# Swapping side chains on a nanobody against a CopZ zinc binding domain-containing protein

The target, a bacterial CopZ zinc binding domain-containing protein: MSQFKTCPACGKIWLLRENFLKDAELSLVGYNVNFKQLELGLFLFNHTCGTTLAIPAGQFFDMYRGTIPAERMTDTPYCERHCKFQEDLSRCPVPCECAFVREIIQIIRNYPRGQRDLAPQG

The starting nanobody: QVQLVESGGGLVQAGGSLRLSCAASGSIFDISKAGWYRQAPGKQRELVAAIFSSGITLYADSVKGRFTLSRDNAKNTVYLQMNSLKPEDTAVYYCNVRSDRTYWGQGTQVTVSS

Residues are numbered sequentially along each chain, not by an antibody scheme. All structures here are computer models, and every effect on binding is predicted from them rather than measured.

The site spans target helices carrying E39, F61 and E97, and loops carrying K36, Q37 and the stretch from R65 to R72. The nanobody's CDR2 covers target E39 and F61, CDR1 and CDR3 each form a salt bridge with target E97, and the framework lies along target I68 and A70.

Each mutant makes one swap in the nanobody and is compared with the parent, the best design up to that point.

## 1. S53Y

S53, in CDR2, hydrogen-bonds to target Q37 and E39. Carrying S53Y, the nanobody forms a stronger predicted interaction than the parent does, and this mutant becomes the parent.

Y53 packs against target Q37 and hydrogen-bonds to E39 through its own backbone. The ring's broad surface probably outweighs the lost bond to Q37 and a lost contact between nanobody L58 and target I68.

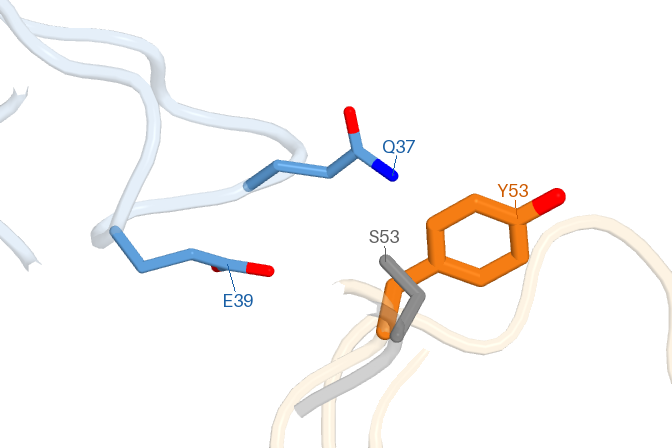
S53Y beside target Q37 and E39, with the old side chain in gray, the new one in orange and target residues in blue. In every panel, a dashed line is a polar contact in that particular model; the description keeps to bonds found in a majority of the models.

## 2. I56F

I56, in CDR2, rests against target E39, G58 and F61. With I56F, predicted affinity falls sharply.

F56 touches target F61 and D62 but leaves E39 and G58, while nanobody L58 trades target F61 for I68. The ring may be too bulky to sit close to the helix at the glycine.

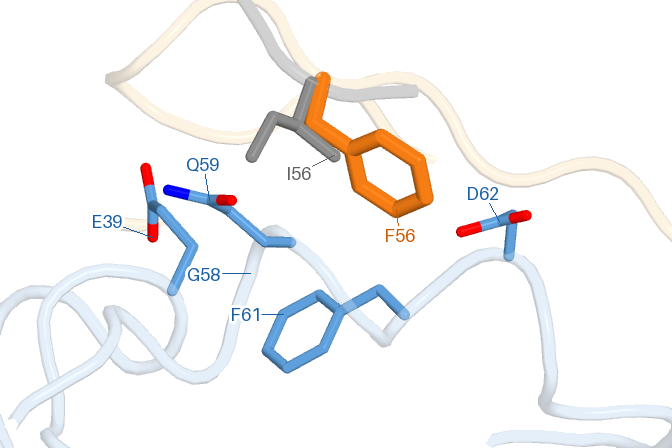
I56F with target E39, G58, Q59, F61 and D62.

## 3. K33S

K33, in CDR1, packs against target E97 and forms a salt bridge with it. With K33S, computed binding comes out far weaker than the parent's.

S33 makes no lasting contact, and new hydrogen bonds elsewhere to target A70 do not compensate. Serine presumably lacks both the reach and the charge to engage the glutamate.

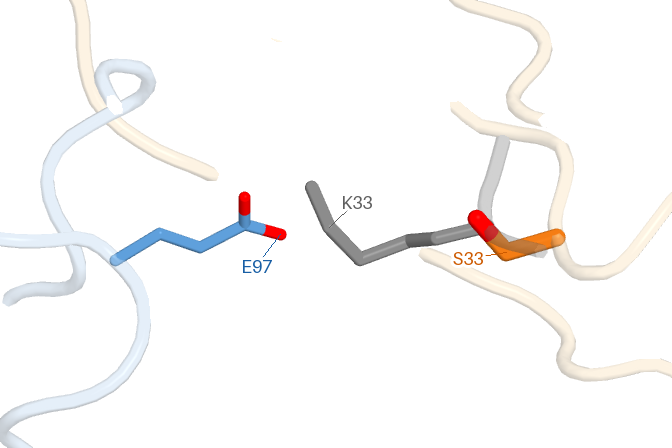
K33S with target E97.

## 4. R98D

R98, in CDR3, forms a salt bridge with target E97 but also lies near the positive target R72. Against the parent, R98D likely loses on predicted binding, by a wide margin.

The mutant has no reliable modelled pose. Aspartate might seem a good partner for R72, but it would replace attraction to E97 with repulsion.

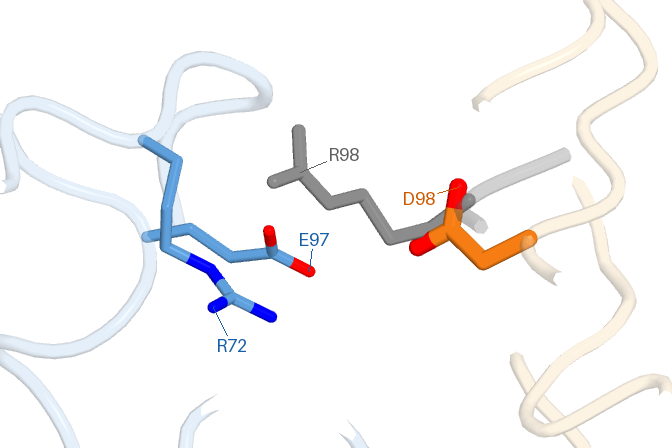
R98D with target R72 and E97.

## 5. K33R

K33R replaces the lysine paired with target E97 with another positive residue. The mutant outperforms the parent in predicted binding and takes its place.

R33 keeps the packing and salt bridge, and adds a hydrogen bond to the backbone of target A70. Nanobody T102 also bonds to that backbone, and nanobody L47 gains contact with target T67. Arginine's branched tip has several hydrogen-bond donors, which probably lets it tie two parts of the site together.

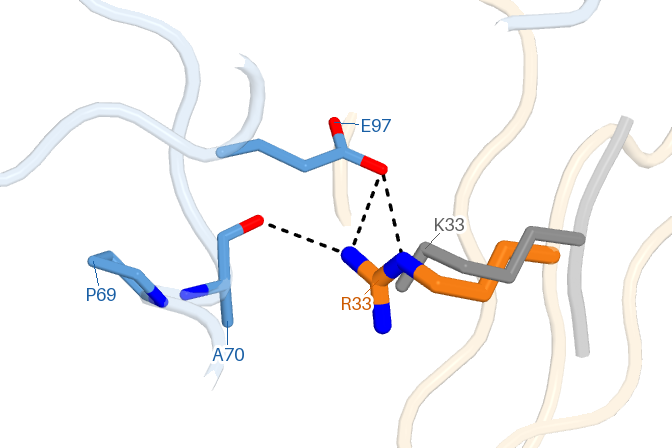
K33R with target P69, A70 and E97.

## 6. T102K

T102, in CDR3, hydrogen-bonds to the backbone of target A70 and to E71, which it also packs against. Carrying T102K, the nanobody is predicted to interact far more weakly than the parent.

No dependable pose emerges. Although lysine could in principle pair with E71, the threonine's short-range hydrogen bonds may matter more.

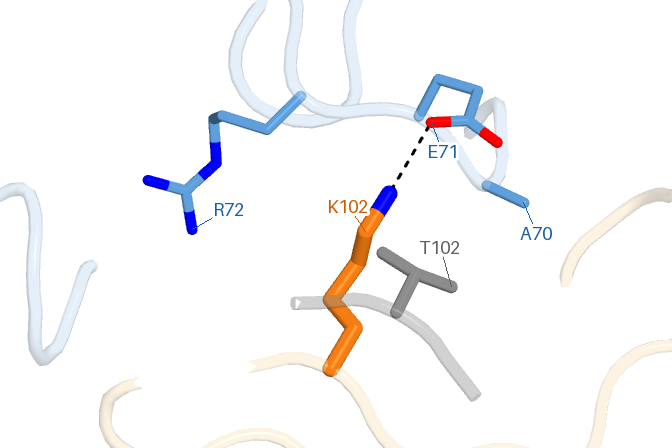
T102K with target A70, E71 and R72.

## 7. S32R

S32, in CDR1, only grazes target K36 in the parent. With S32R, predicted affinity slips.

R32 packs against target K36 but brings its charge near R72. Nanobody Y53 loses its contacts with target Q37 and E39, and T102 its bond to target A70. Positive charge seems poorly suited to a spot between two basic residues.

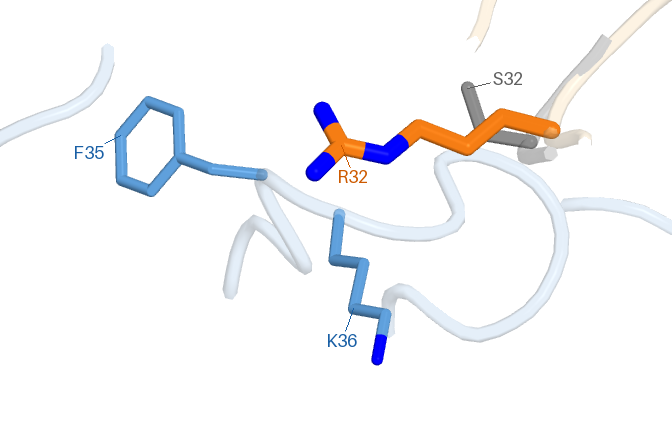
S32R with target F35 and K36.

## 8. R33A

R33 links target E97 to the backbone of A70. With R33A, modelled binding comes out much weaker than the parent's.

The complex cannot be placed with confidence. A methyl group offers neither charge nor hydrogen bonds, so the link is presumably gone.

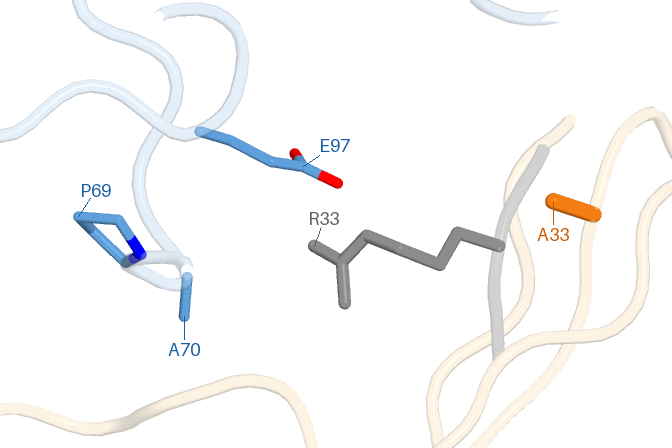
R33A with target P69, A70 and E97.

## 9. F52Y

F52, in CDR2, packs against target E39, F61 and F100. Against the parent, F52Y likely loses on computed binding.

Y52 keeps target E39 and F61 but misses F100, and nanobody L47 no longer packs against target T67. The added hydroxyl may fit badly in this largely aromatic patch.

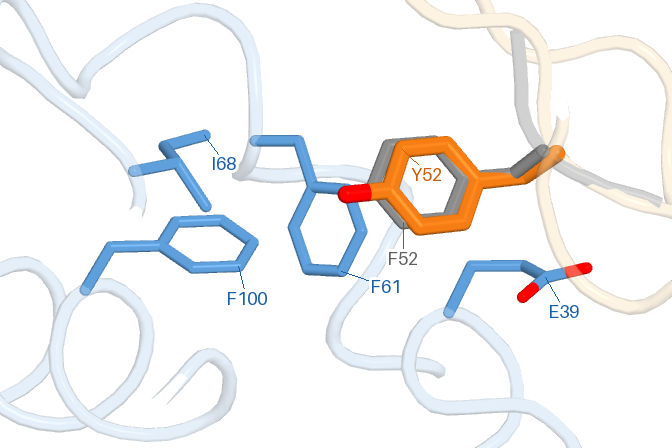
F52Y with target E39, F61, I68 and F100.

## 10. F52V

F52V puts a small, branched side chain in place of the ring touching target E39, F61 and F100. The mutant falls far short of the parent in predicted binding.

V52 also misses target F100, and the pose moves. Nanobody R33 loses its bond to target A70 and its packing on E97, and picks up a salt bridge with E39. The full ring probably helps seat the nanobody.

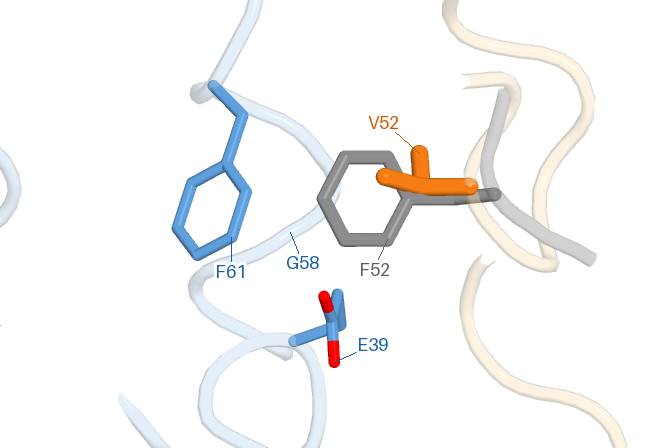
F52V with target E39, G58 and F61, the parent laid onto the mutant's pose.

## 11. S54R

S54, in CDR2, sits against target E39 and hydrogen-bonds to it through both backbone and side chain. Carrying S54R, the nanobody forms a far weaker modelled interaction than the parent.

R54 merely brushes target E39 and L40, and no salt bridge forms. The glutamate is probably too close for so long a side chain to pair with it.

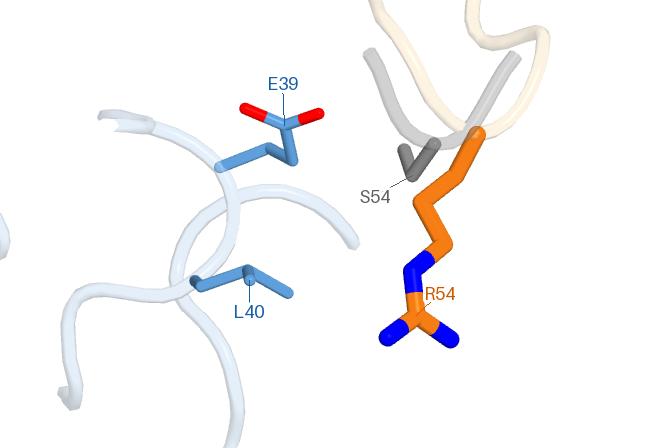
S54R with target E39 and L40.

## 12. R33Y

R33Y puts an aromatic ring where arginine meets target A70 and E97. Predicted affinity drops steeply.

The model finds no trustworthy pose. Tyrosine is large and can donate a hydrogen bond, so this result suggests that the position needs positive charge as well as reach.

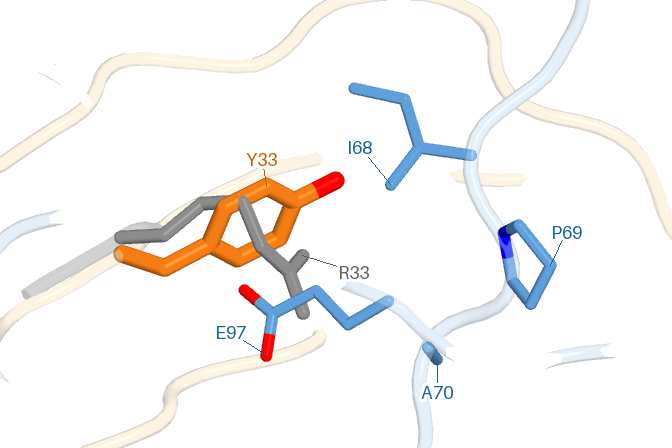
R33Y with target I68, P69, A70 and E97, the mutant laid onto the parent's pose.

## 13. S32Y

The parent still has S32, in glancing contact with target K36. With S32Y, predicted binding comes out stronger, and this mutant becomes the parent.

Y32 packs against target K36 and Q37. Nanobody R98 gains a hydrogen bond to the backbone of target K36 and packs against E97. The ring likely helps by covering more surface without the charge that arginine brought.

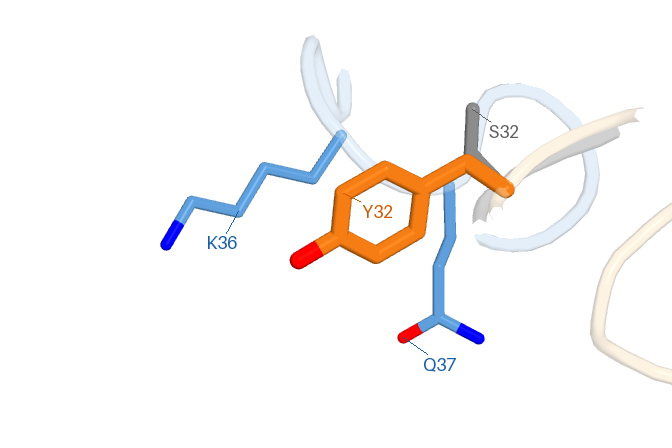
S32Y with target K36 and Q37.

## 14. D30E

D30, in CDR1, has no persistent contact with the target. Against the parent, D30E likely ties on predicted binding, and the swap is not kept.

E30 makes no steady contact either, so an extra methylene with the same charge seems to change little.

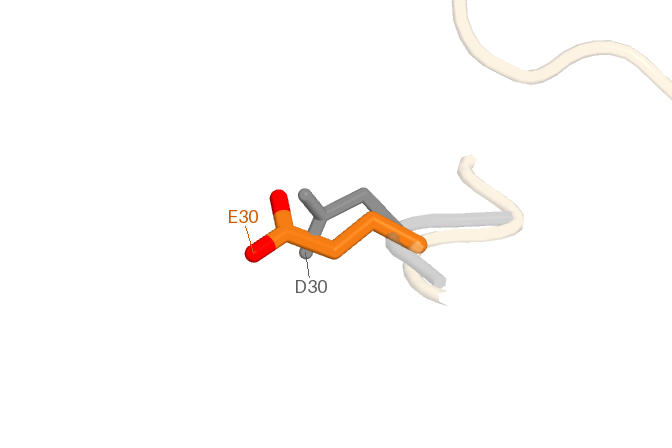
D30E, with no target residue close enough to draw.

## 15. S54K

S54K trades the serine bonded to target E39 for a flexible, positive side chain. The mutant badly underperforms the parent in computed binding.

K54 finds no stable partner and the nanobody shifts, costing R33 its bond to target A70 and Y37 its bond to target I68. As with arginine, opposite charge apparently cannot replace serine's close fit.

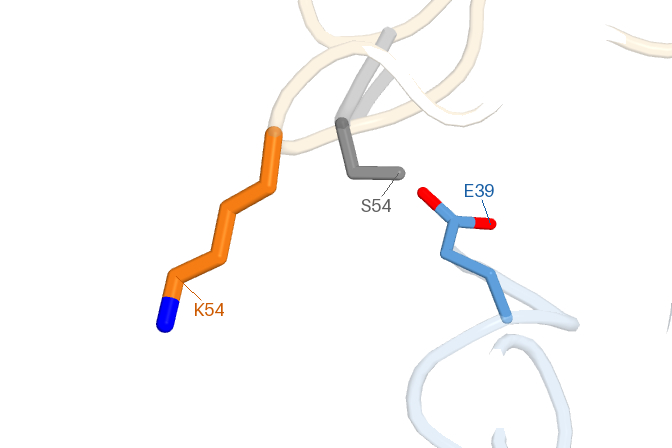
S54K with target E39.

## 16. R98D

R98D returns in the current parent, where R98 bonds to the backbone of target K36, packs against R72 and E97, and keeps its salt bridge to E97. The predicted interaction is again far weaker than the parent's.

D98 holds no steady contact, the pose changes, and nanobody R33 loses its bond to target A70. Pairing with E97 appears to be worth the proximity to R72.

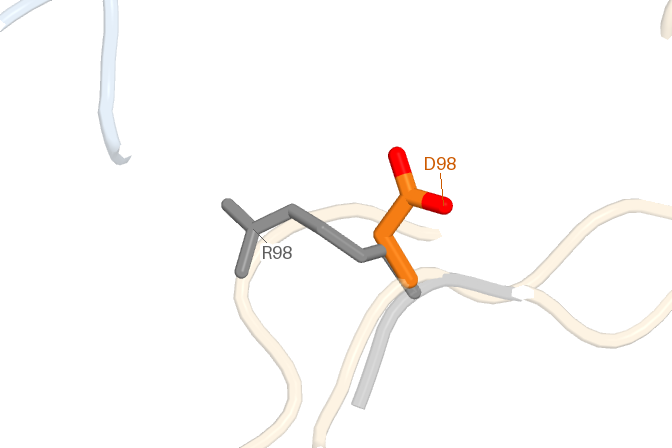
R98D, with the parent laid onto the mutant's pose and no target residue close enough to draw.

## 17. I28S

I28, in CDR1, makes no regular contact with the target. With I28S, predicted affinity is about preserved, and the parent stays.

S28 also stays off the interface. Nanobody D61 gains packing against target R65, a distant change with no evident benefit.

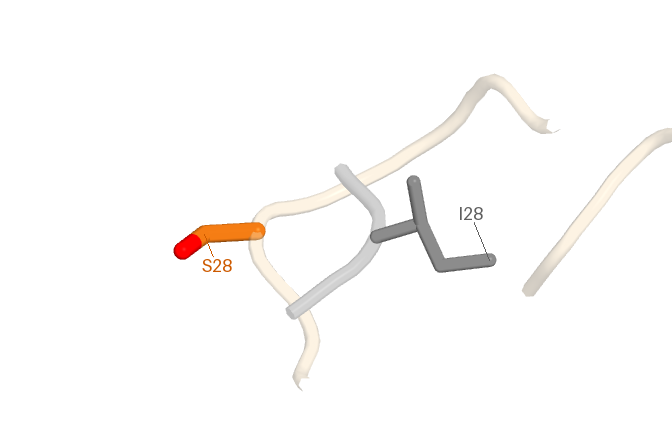
I28S, with no target residue near enough to show.

## 18. R33T

R33T places a short polar residue where arginine engages target A70 and E97. Computed binding comes out far weaker than the parent's.

T33 has no lasting contact, nanobody L47 lets go of target T67, and nanobody F52 leaves target F100. Losing the charged link seems to loosen other parts of the interface too.

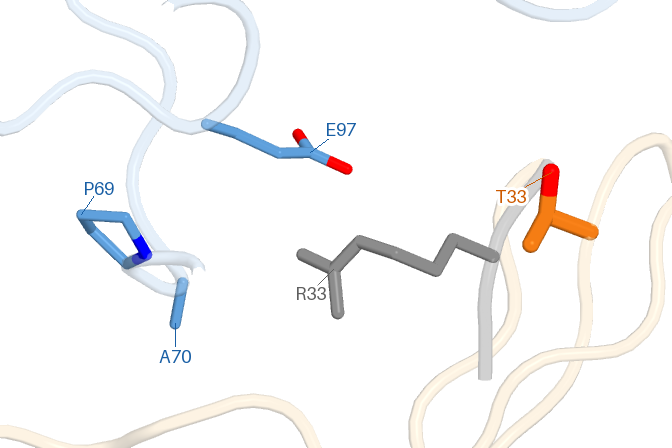
R33T with target P69, A70 and E97.

## What this target wants

The best design is mutant 13, which carries S32Y, K33R and S53Y. It has a confidently modelled interface and is predicted to bind far better than the start.

Its sequence: QVQLVESGGGLVQAGGSLRLSCAASGSIFDIYRAGWYRQAPGKQRELVAAIFYSGITLYADSVKGRFTLSRDNAKNTVYLQMNSLKPEDTAVYYCNVRSDRTYWGQGTQVTVSS

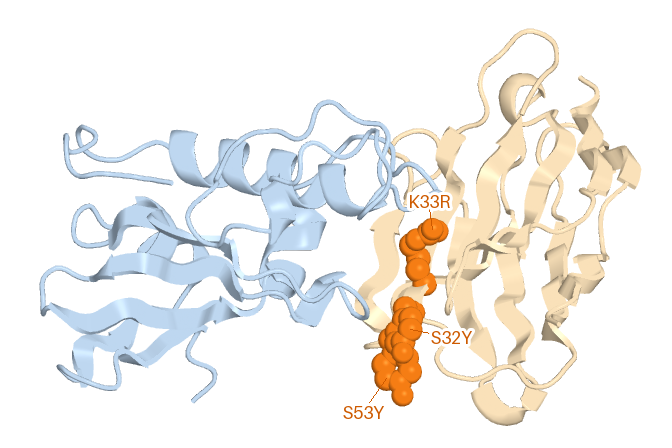
The whole final complex, with the target in pale blue, the nanobody in pale orange and the changed side chains as orange spheres.

The predictions favor long, positive side chains at nanobody positions 33 and 98, both paired with target E97. Arginine does best at 33, where it also reaches the backbone of target A70. They favor tyrosines at 32 and 53 to cover target K36 and Q37, F52 against target F61 and F100, and I56 against target G58 and F61. Small hydroxyl residues suit 54 and 102, beside target E39 and E71. Framework Y37, L47 and W104 line the target loop from T67 to E71, though no swap tests them.

The predictions disfavor neutral residues at 33, aspartate at 98, arginine at 32, tyrosine or valine at 52, and phenylalanine at 56, while the swaps at 28 and 30 make little difference. They also argue against adding positive charge merely because a glutamate is near: at 54 and 102, this target appears to prefer short, well-placed hydrogen bonds.